# Tuning a nanobody against a plasmid stabilization protein

The target is a plasmid stabilization system protein from Flavobacteriales, or possibly one domain of it. The binding site is a mostly helical surface bordered by a strand near the N-terminus.

Target sequence: MRYNLVILDQAQEEINQAYKYYLEISFSVMKSFDDQLEKAYQSLETNPFFQFRYKRLRALPFKSFPYMIFFDINEEEKVVYIYSVFNTNQSPEKYPDR

Starting nanobody: QVQLVESGGGLVQPGGSLRLSCAASGISAIIDLAGWYRQAPGKQRELVARSFDPGLIAYADSVKGRFTISRDNDKSTVYLQMNSLKPEDTAVYYCNIIARADEESEFYLSWGQGTQVTVSS

Residues are numbered sequentially along each chain, without an antibody numbering scheme. All structures and outcomes here were computed, and none was checked by experiment.

The site runs from the target's strand residues Leu5, Val6 and Ile7 across the helices spanning Asp9 to Tyr41. In the starting model, the nanobody's CDR3 loop lay along the strand, CDR1 met target Gln12, Asn16 and Tyr19, and CDR2 and the framework covered the region from Tyr19 to Glu38. Every change below was made in the nanobody, and each mutant was built on and compared with the running best, initially the starting design.

## Mutant 1: E106G

E106G, in CDR3, outperformed the starting design in silico. The glutamate had rested against target Val6 and Leu8, whereas glycine only grazed Val6 and Ile7. Elsewhere, nanobody Arg100 gained a salt bridge with target Asp9, while Ile98 and Tyr108 each gave up some packing. Removing a charge from beside hydrophobic side chains may have helped, as may glycine's flexibility. This mutant became the running best.

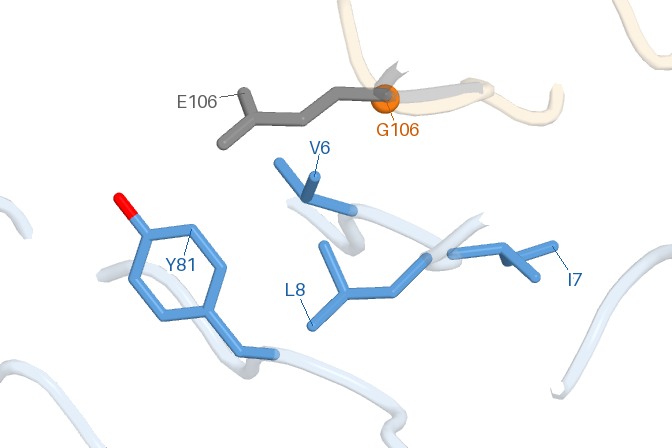
E106G is shown with the old side chain in gray, the new residue in orange, and target Val6, Ile7, Leu8 and Tyr81 in blue. In every panel, a dashed line is a polar contact in that particular model; the text counts only contacts that most of the models share.

## Mutant 2: D32Q

D32Q, in CDR1, was predicted to bind about as tightly as the running best. Aspartate had hydrogen-bonded to target Gln12 and Asn16. The longer glutamine lost those bonds but stayed against Gln12, suggesting that they were dispensable, at least with this polar replacement. The change was not kept.

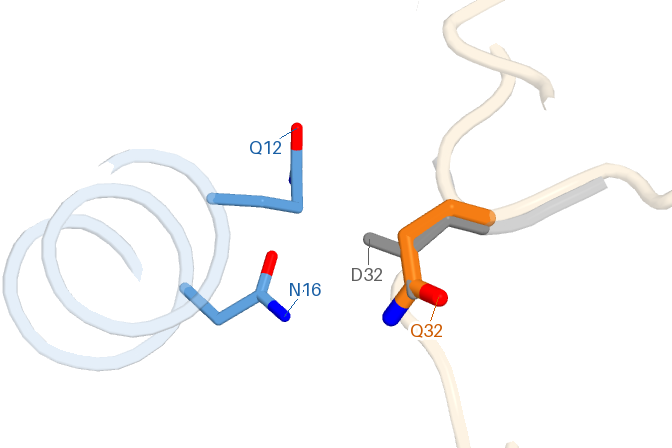
D32Q is shown beside target Gln12 and Asn16.

## Mutant 3: I98E

With I98E in CDR3, the nanobody was expected to be a much weaker binder. Isoleucine had made hydrophobic contact with target Ile7. Glutamate instead hydrogen-bonded to target Gln12, and nanobody Phe107 also lost its packing against Ile7. The new bond was probably poor compensation for disrupting this nonpolar cluster, and Ile98 stayed.

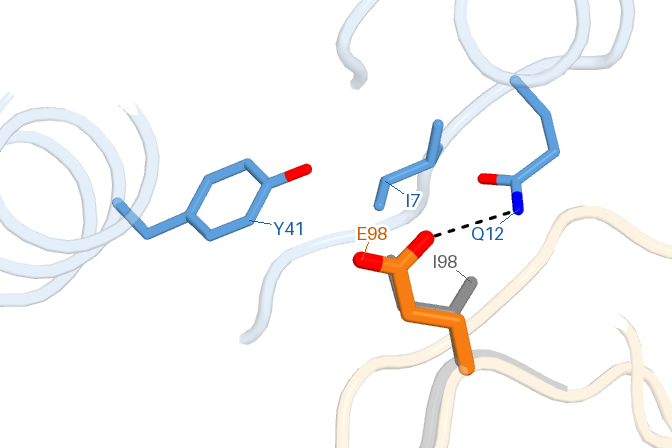
I98E is shown with target Ile7, Gln12 and Tyr41.

## Mutant 4: R100K

The CDR3 change R100K left predicted binding essentially unchanged. Lysine formed a salt bridge with target Asp9, just as arginine had, so either positive side chain appeared adequate. Arginine was retained.

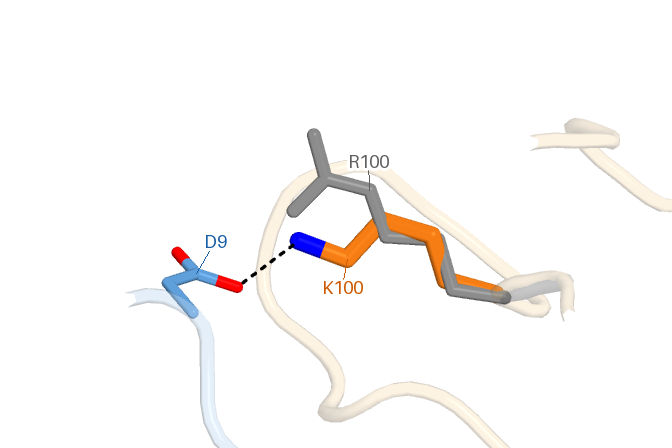
R100K is shown next to target Asp9.

## Mutant 5: D32L

D32L, in CDR1, made binding far less likely, by the model. Leucine stayed against target Gln12 but could not hydrogen-bond to it or to Asn16. Glutamine had lost the same bonds without penalty, so their loss alone does not explain the result. More plausibly, a nonpolar side chain sat badly beside the two target amides. The mutant was discarded.

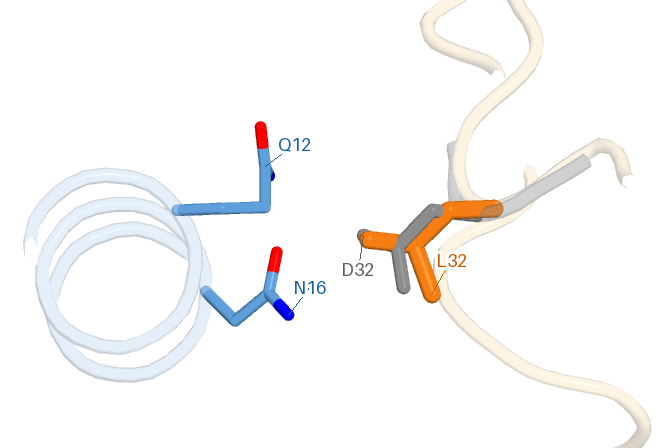
D32L is shown beside target Gln12 and Asn16.

## Mutant 6: D32N and L56E

Combining D32N in CDR1 with L56E in CDR2 gave a mutant predicted to bind more tightly. Asparagine preserved the hydrogen bonds to target Gln12 and Asn16 without carrying a charge. Leu56 had touched target Lys20 and Leu23; glutamate gave up Leu23 but added a salt bridge with Lys20. Nanobody Phe52 also gained contact with Asn16 and Lys20.

The new charge pair is an appealing explanation, but neither change was tested alone, so the credit cannot be divided. Both joined E106G in the running best.

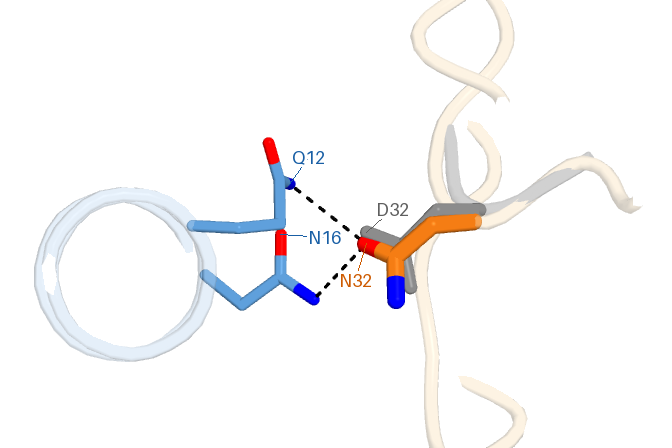
D32N is shown with target Gln12 and Asn16.

## Mutant 7: I98T

I98T, in CDR3, underperformed by a wide margin in silico. Isoleucine had nestled against target Ile7 and Gln12, while the smaller threonine offered only a hydrogen bond to Gln12. In CDR2, Phe52 and Asp53 also lost hold of target Asn16. Because threonine is uncharged, its resemblance to the glutamate result pointed to lost hydrophobic packing as the shared problem. Ile98 remained.

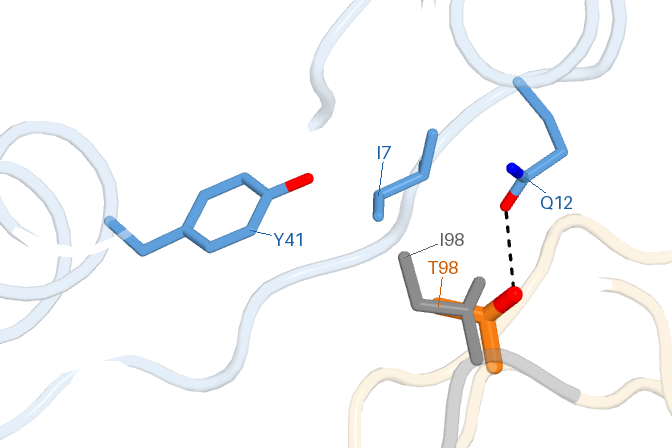
I98T is shown among target Ile7, Gln12 and Tyr41.

## Mutant 8: A58G and Y108A

The model rated A58G in CDR2 plus Y108A in CDR3 about level with the running best. Ala58 had fitted against target Leu23 and Phe27, which glycine merely brushed. Position 108 only skimmed target Leu5 as either tyrosine or alanine. Neither side chain seemed essential, although opposing effects could have cancelled. Neither change was adopted.

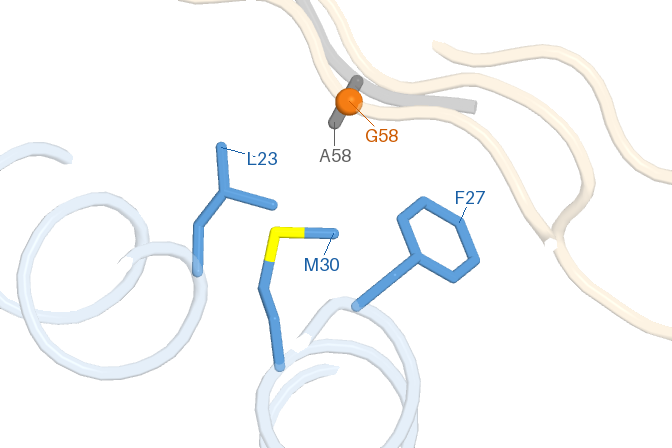
A58G is shown near target Leu23, Phe27 and Met30.

## Mutant 9: S105I and L109N

Two CDR3 changes, S105I and L109N, together produced what was expected to be a weaker binder. Ser105 had lightly touched target Asp9, and isoleucine reached Leu8 and Tyr81 instead. Asn109 kept leucine's contact with target Tyr41 and added a hydrogen bond to Glu38. However, nanobody Tyr37, Arg50 and Asp53 lost contacts with the helices. Those losses, or a more polar neighbor for Tyr41, may have outweighed the gains, but neither change could be singled out. Both were dropped.

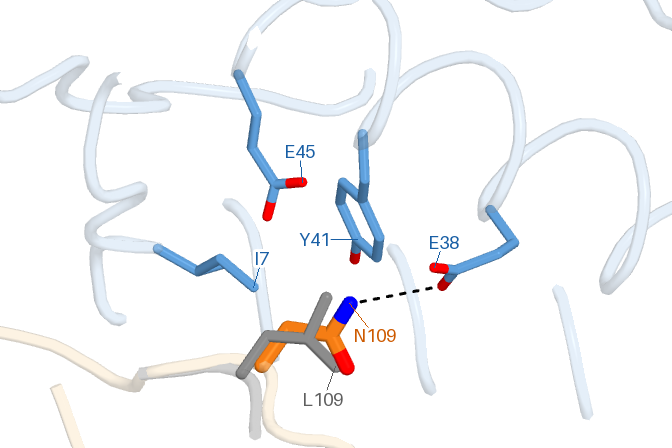
L109N is shown with target Ile7, Glu38, Tyr41 and Glu45.

## Mutant 10: D53P and I98T

Pairing D53P in CDR2 with I98T in CDR3 led to weaker predicted binding. Proline lost Asp53's backbone hydrogen bond to target Asn16, and threonine again traded packing against target Ile7 for a hydrogen bond to Gln12. The setback was smaller than with I98T alone, a difference the contacts do not explain. The running best stood.

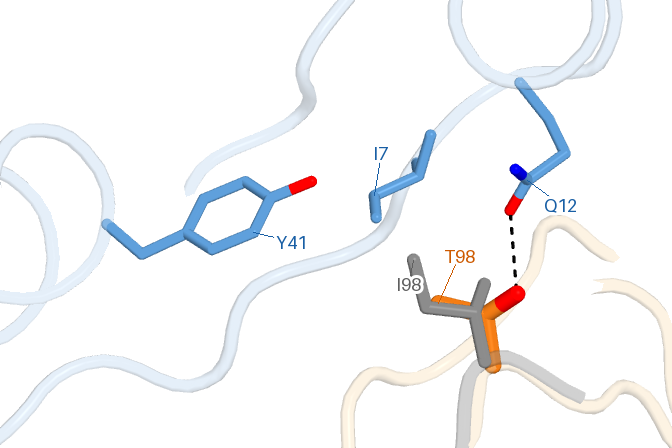
I98T is shown with target Ile7, Gln12 and Tyr41.

## Mutant 11: N32Y and F107G

The mutant carrying N32Y in CDR1 and F107G in CDR3 was predicted to bind far more weakly. Tyrosine lay against target Gln12 and Asn16 but exchanged its hydrogen bonds with them for one to Glu13. Gly107 kept the backbone-to-backbone hydrogen bond with target Ile7, yet lacked the ring that had covered Ile7, Asp9 and Gln12. Either loss could have mattered, and the pair was set aside.

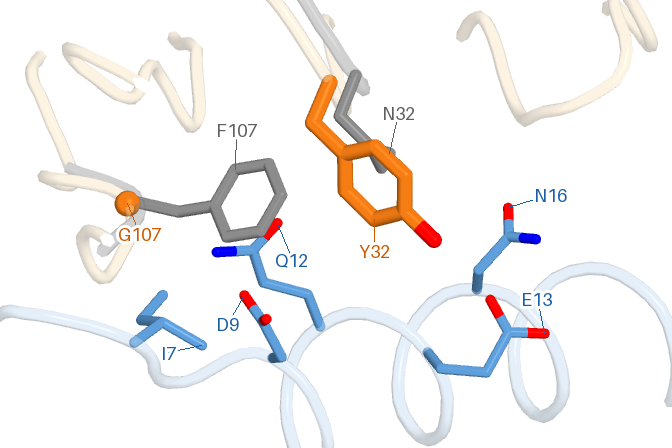
F107G and N32Y are shown with target Ile7, Asp9, Gln12, Glu13 and Asn16.

## Mutant 12: P54G and A58G

P54G and A58G, both in CDR2, left the nanobody about equally likely to bind, by the model. Pro54 had no lasting target contact, and its replacement just brushed target Lys20. Gly58 again loosened the fit against target Leu23 and Phe27. Nanobody Leu47 and Phe52 gained contact with target Met30, perhaps offsetting losses elsewhere. Neither glycine was carried forward.

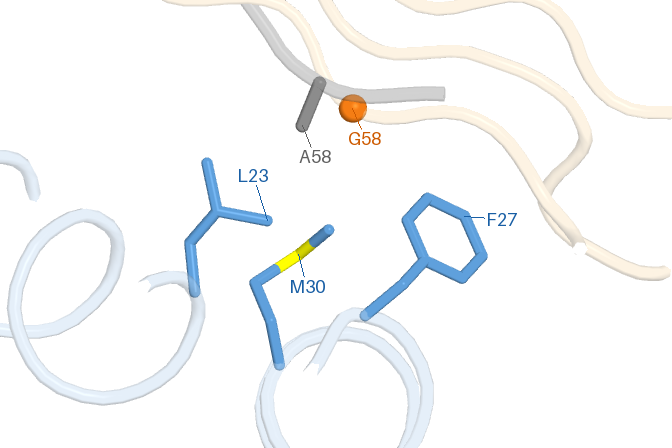
A58G is shown beside target Leu23, Phe27 and Met30.

## Mutant 13: N32Y

On its own, the CDR1 change N32Y underperformed in silico. Asparagine's hydrogen bonds to target Gln12 and Asn16 gave way to a glancing contact with Gln12, and nanobody Phe52 lost contact with Asn16 and Lys20. A large aromatic ring apparently suited this polar spot poorly. The penalty was milder than with F107G included, implying that the Phe107 ring contributed too. Asn32 was kept.

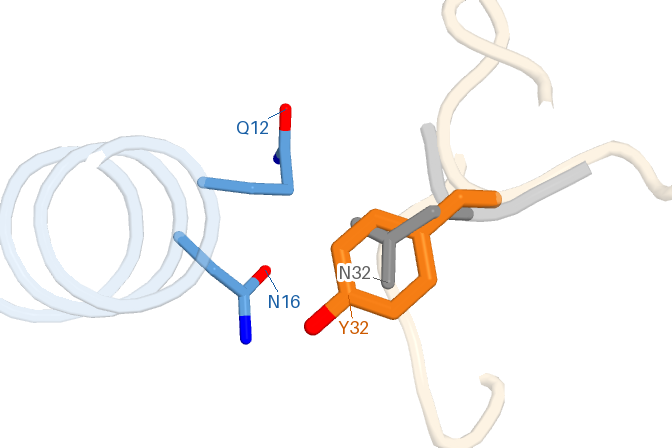
N32Y is shown with target Gln12 and Asn16.

## Mutant 14: L109D

L109D, in CDR3, made the nanobody less likely to bind, by the model. Aspartate still met target Tyr41, as leucine had, but brought a negative charge close to target Glu38. Repulsion probably contributed. Since the mutant with neutral asparagine here had also fallen behind, losing leucine's nonpolar surface may have mattered as well. Leu109 stayed.

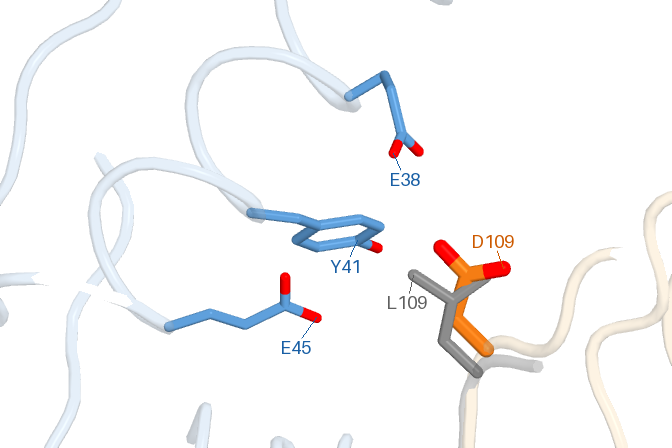
L109D is shown near target Glu38, Tyr41 and Glu45.

## Mutant 15: R50W

R50W, in CDR2, was expected to yield a weaker binder. Arginine had touched target Met30 and formed a salt bridge with Asp34. Tryptophan lost the bridge and lay against Tyr19 and Met30. Nanobody Phe52 and Asp53 also let go of target Asn16, and Ile98 of Gln12, so the bulky ring may have unsettled its surroundings. The change was not kept.

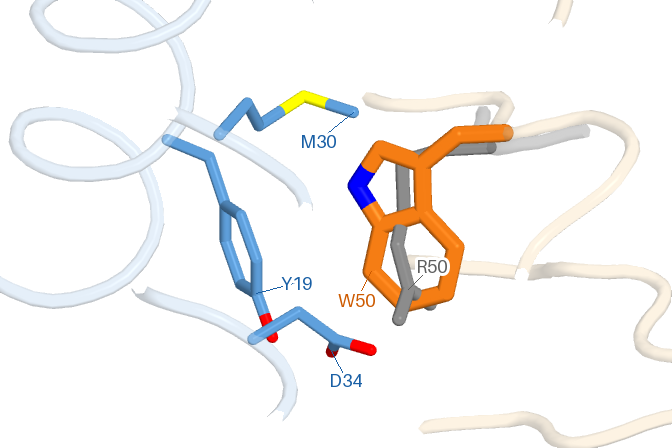
R50W is shown with target Tyr19, Met30 and Asp34.

## Mutant 16: R50F

At the same CDR2 position, R50F roughly matched the running best in silico. Like tryptophan, phenylalanine gave up the salt bridge with target Asp34 and contacted Tyr19 and Met30, but it left the other contacts intact. This suggested that nonpolar packing could replace the bridge if the ring was small enough. Arg50 was retained.

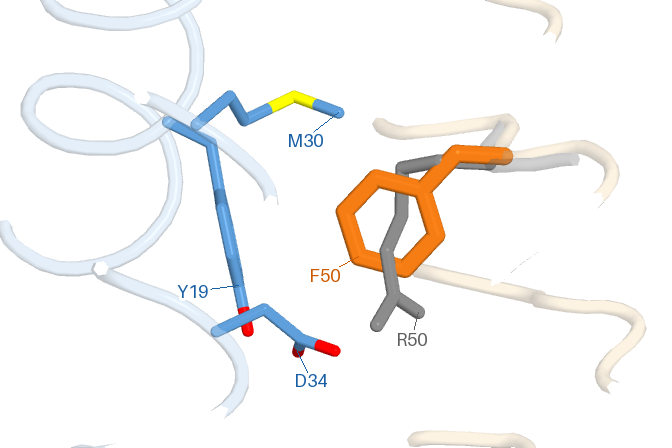
R50F is shown with target Tyr19, Met30 and Asp34.

## The resulting nanobody

The overall best was mutant 6, carrying D32N, L56E and E106G. It was predicted to bind far more tightly than the starting design, and its interface was modelled with confidence.

Final nanobody: QVQLVESGGGLVQPGGSLRLSCAASGISAIINLAGWYRQAPGKQRELVARSFDPGEIAYADSVKGRFTISRDNDKSTVYLQMNSLKPEDTAVYYCNIIARADEESGFYLSWGQGTQVTVSS

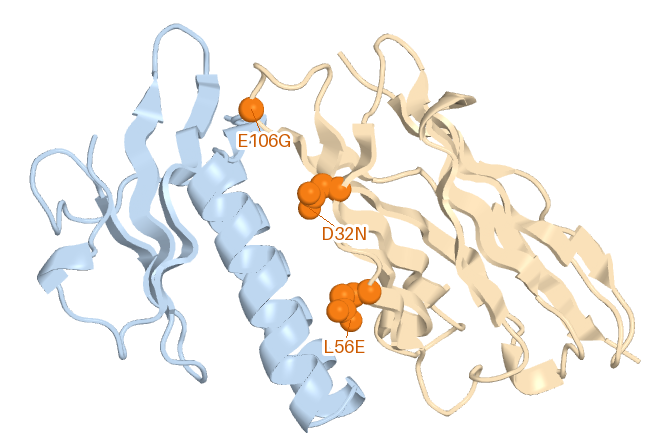
The whole final complex is shown with the target in pale blue, the nanobody in pale orange, and the side chains that differ from the start as orange spheres.

## What this target wants from a binder

At the target's strand, the predictions favor hydrophobic cover for Ile7 from binder Ile98 and Phe107, alongside a backbone hydrogen bond from position 107. They prefer glycine to glutamate at binder position 106, and leucine at 109 against target Tyr41.

Beside target Gln12 and Asn16, they favor a polar side chain of modest size at binder position 32. The best model also pairs opposite charges: binder Arg100 with target Asp9, Glu56 with Lys20, and Arg50 with Asp34. Lysine served equally well at 100 and phenylalanine at 50, while Glu56 was tested only together with Asn32. Binder Leu33, Leu47, Phe52, Ala58 and Ala60 cover the hydrophobic patch of target Tyr19, Leu23 and Phe27, though glycine was tolerated at 58.

The predictions argue against polar residues at binder position 98, leucine or tyrosine at 32, tryptophan at 50, and a negative charge at 109 beside target Glu38. Above all, they discourage giving up the packing around target Ile7 for an extra hydrogen bond.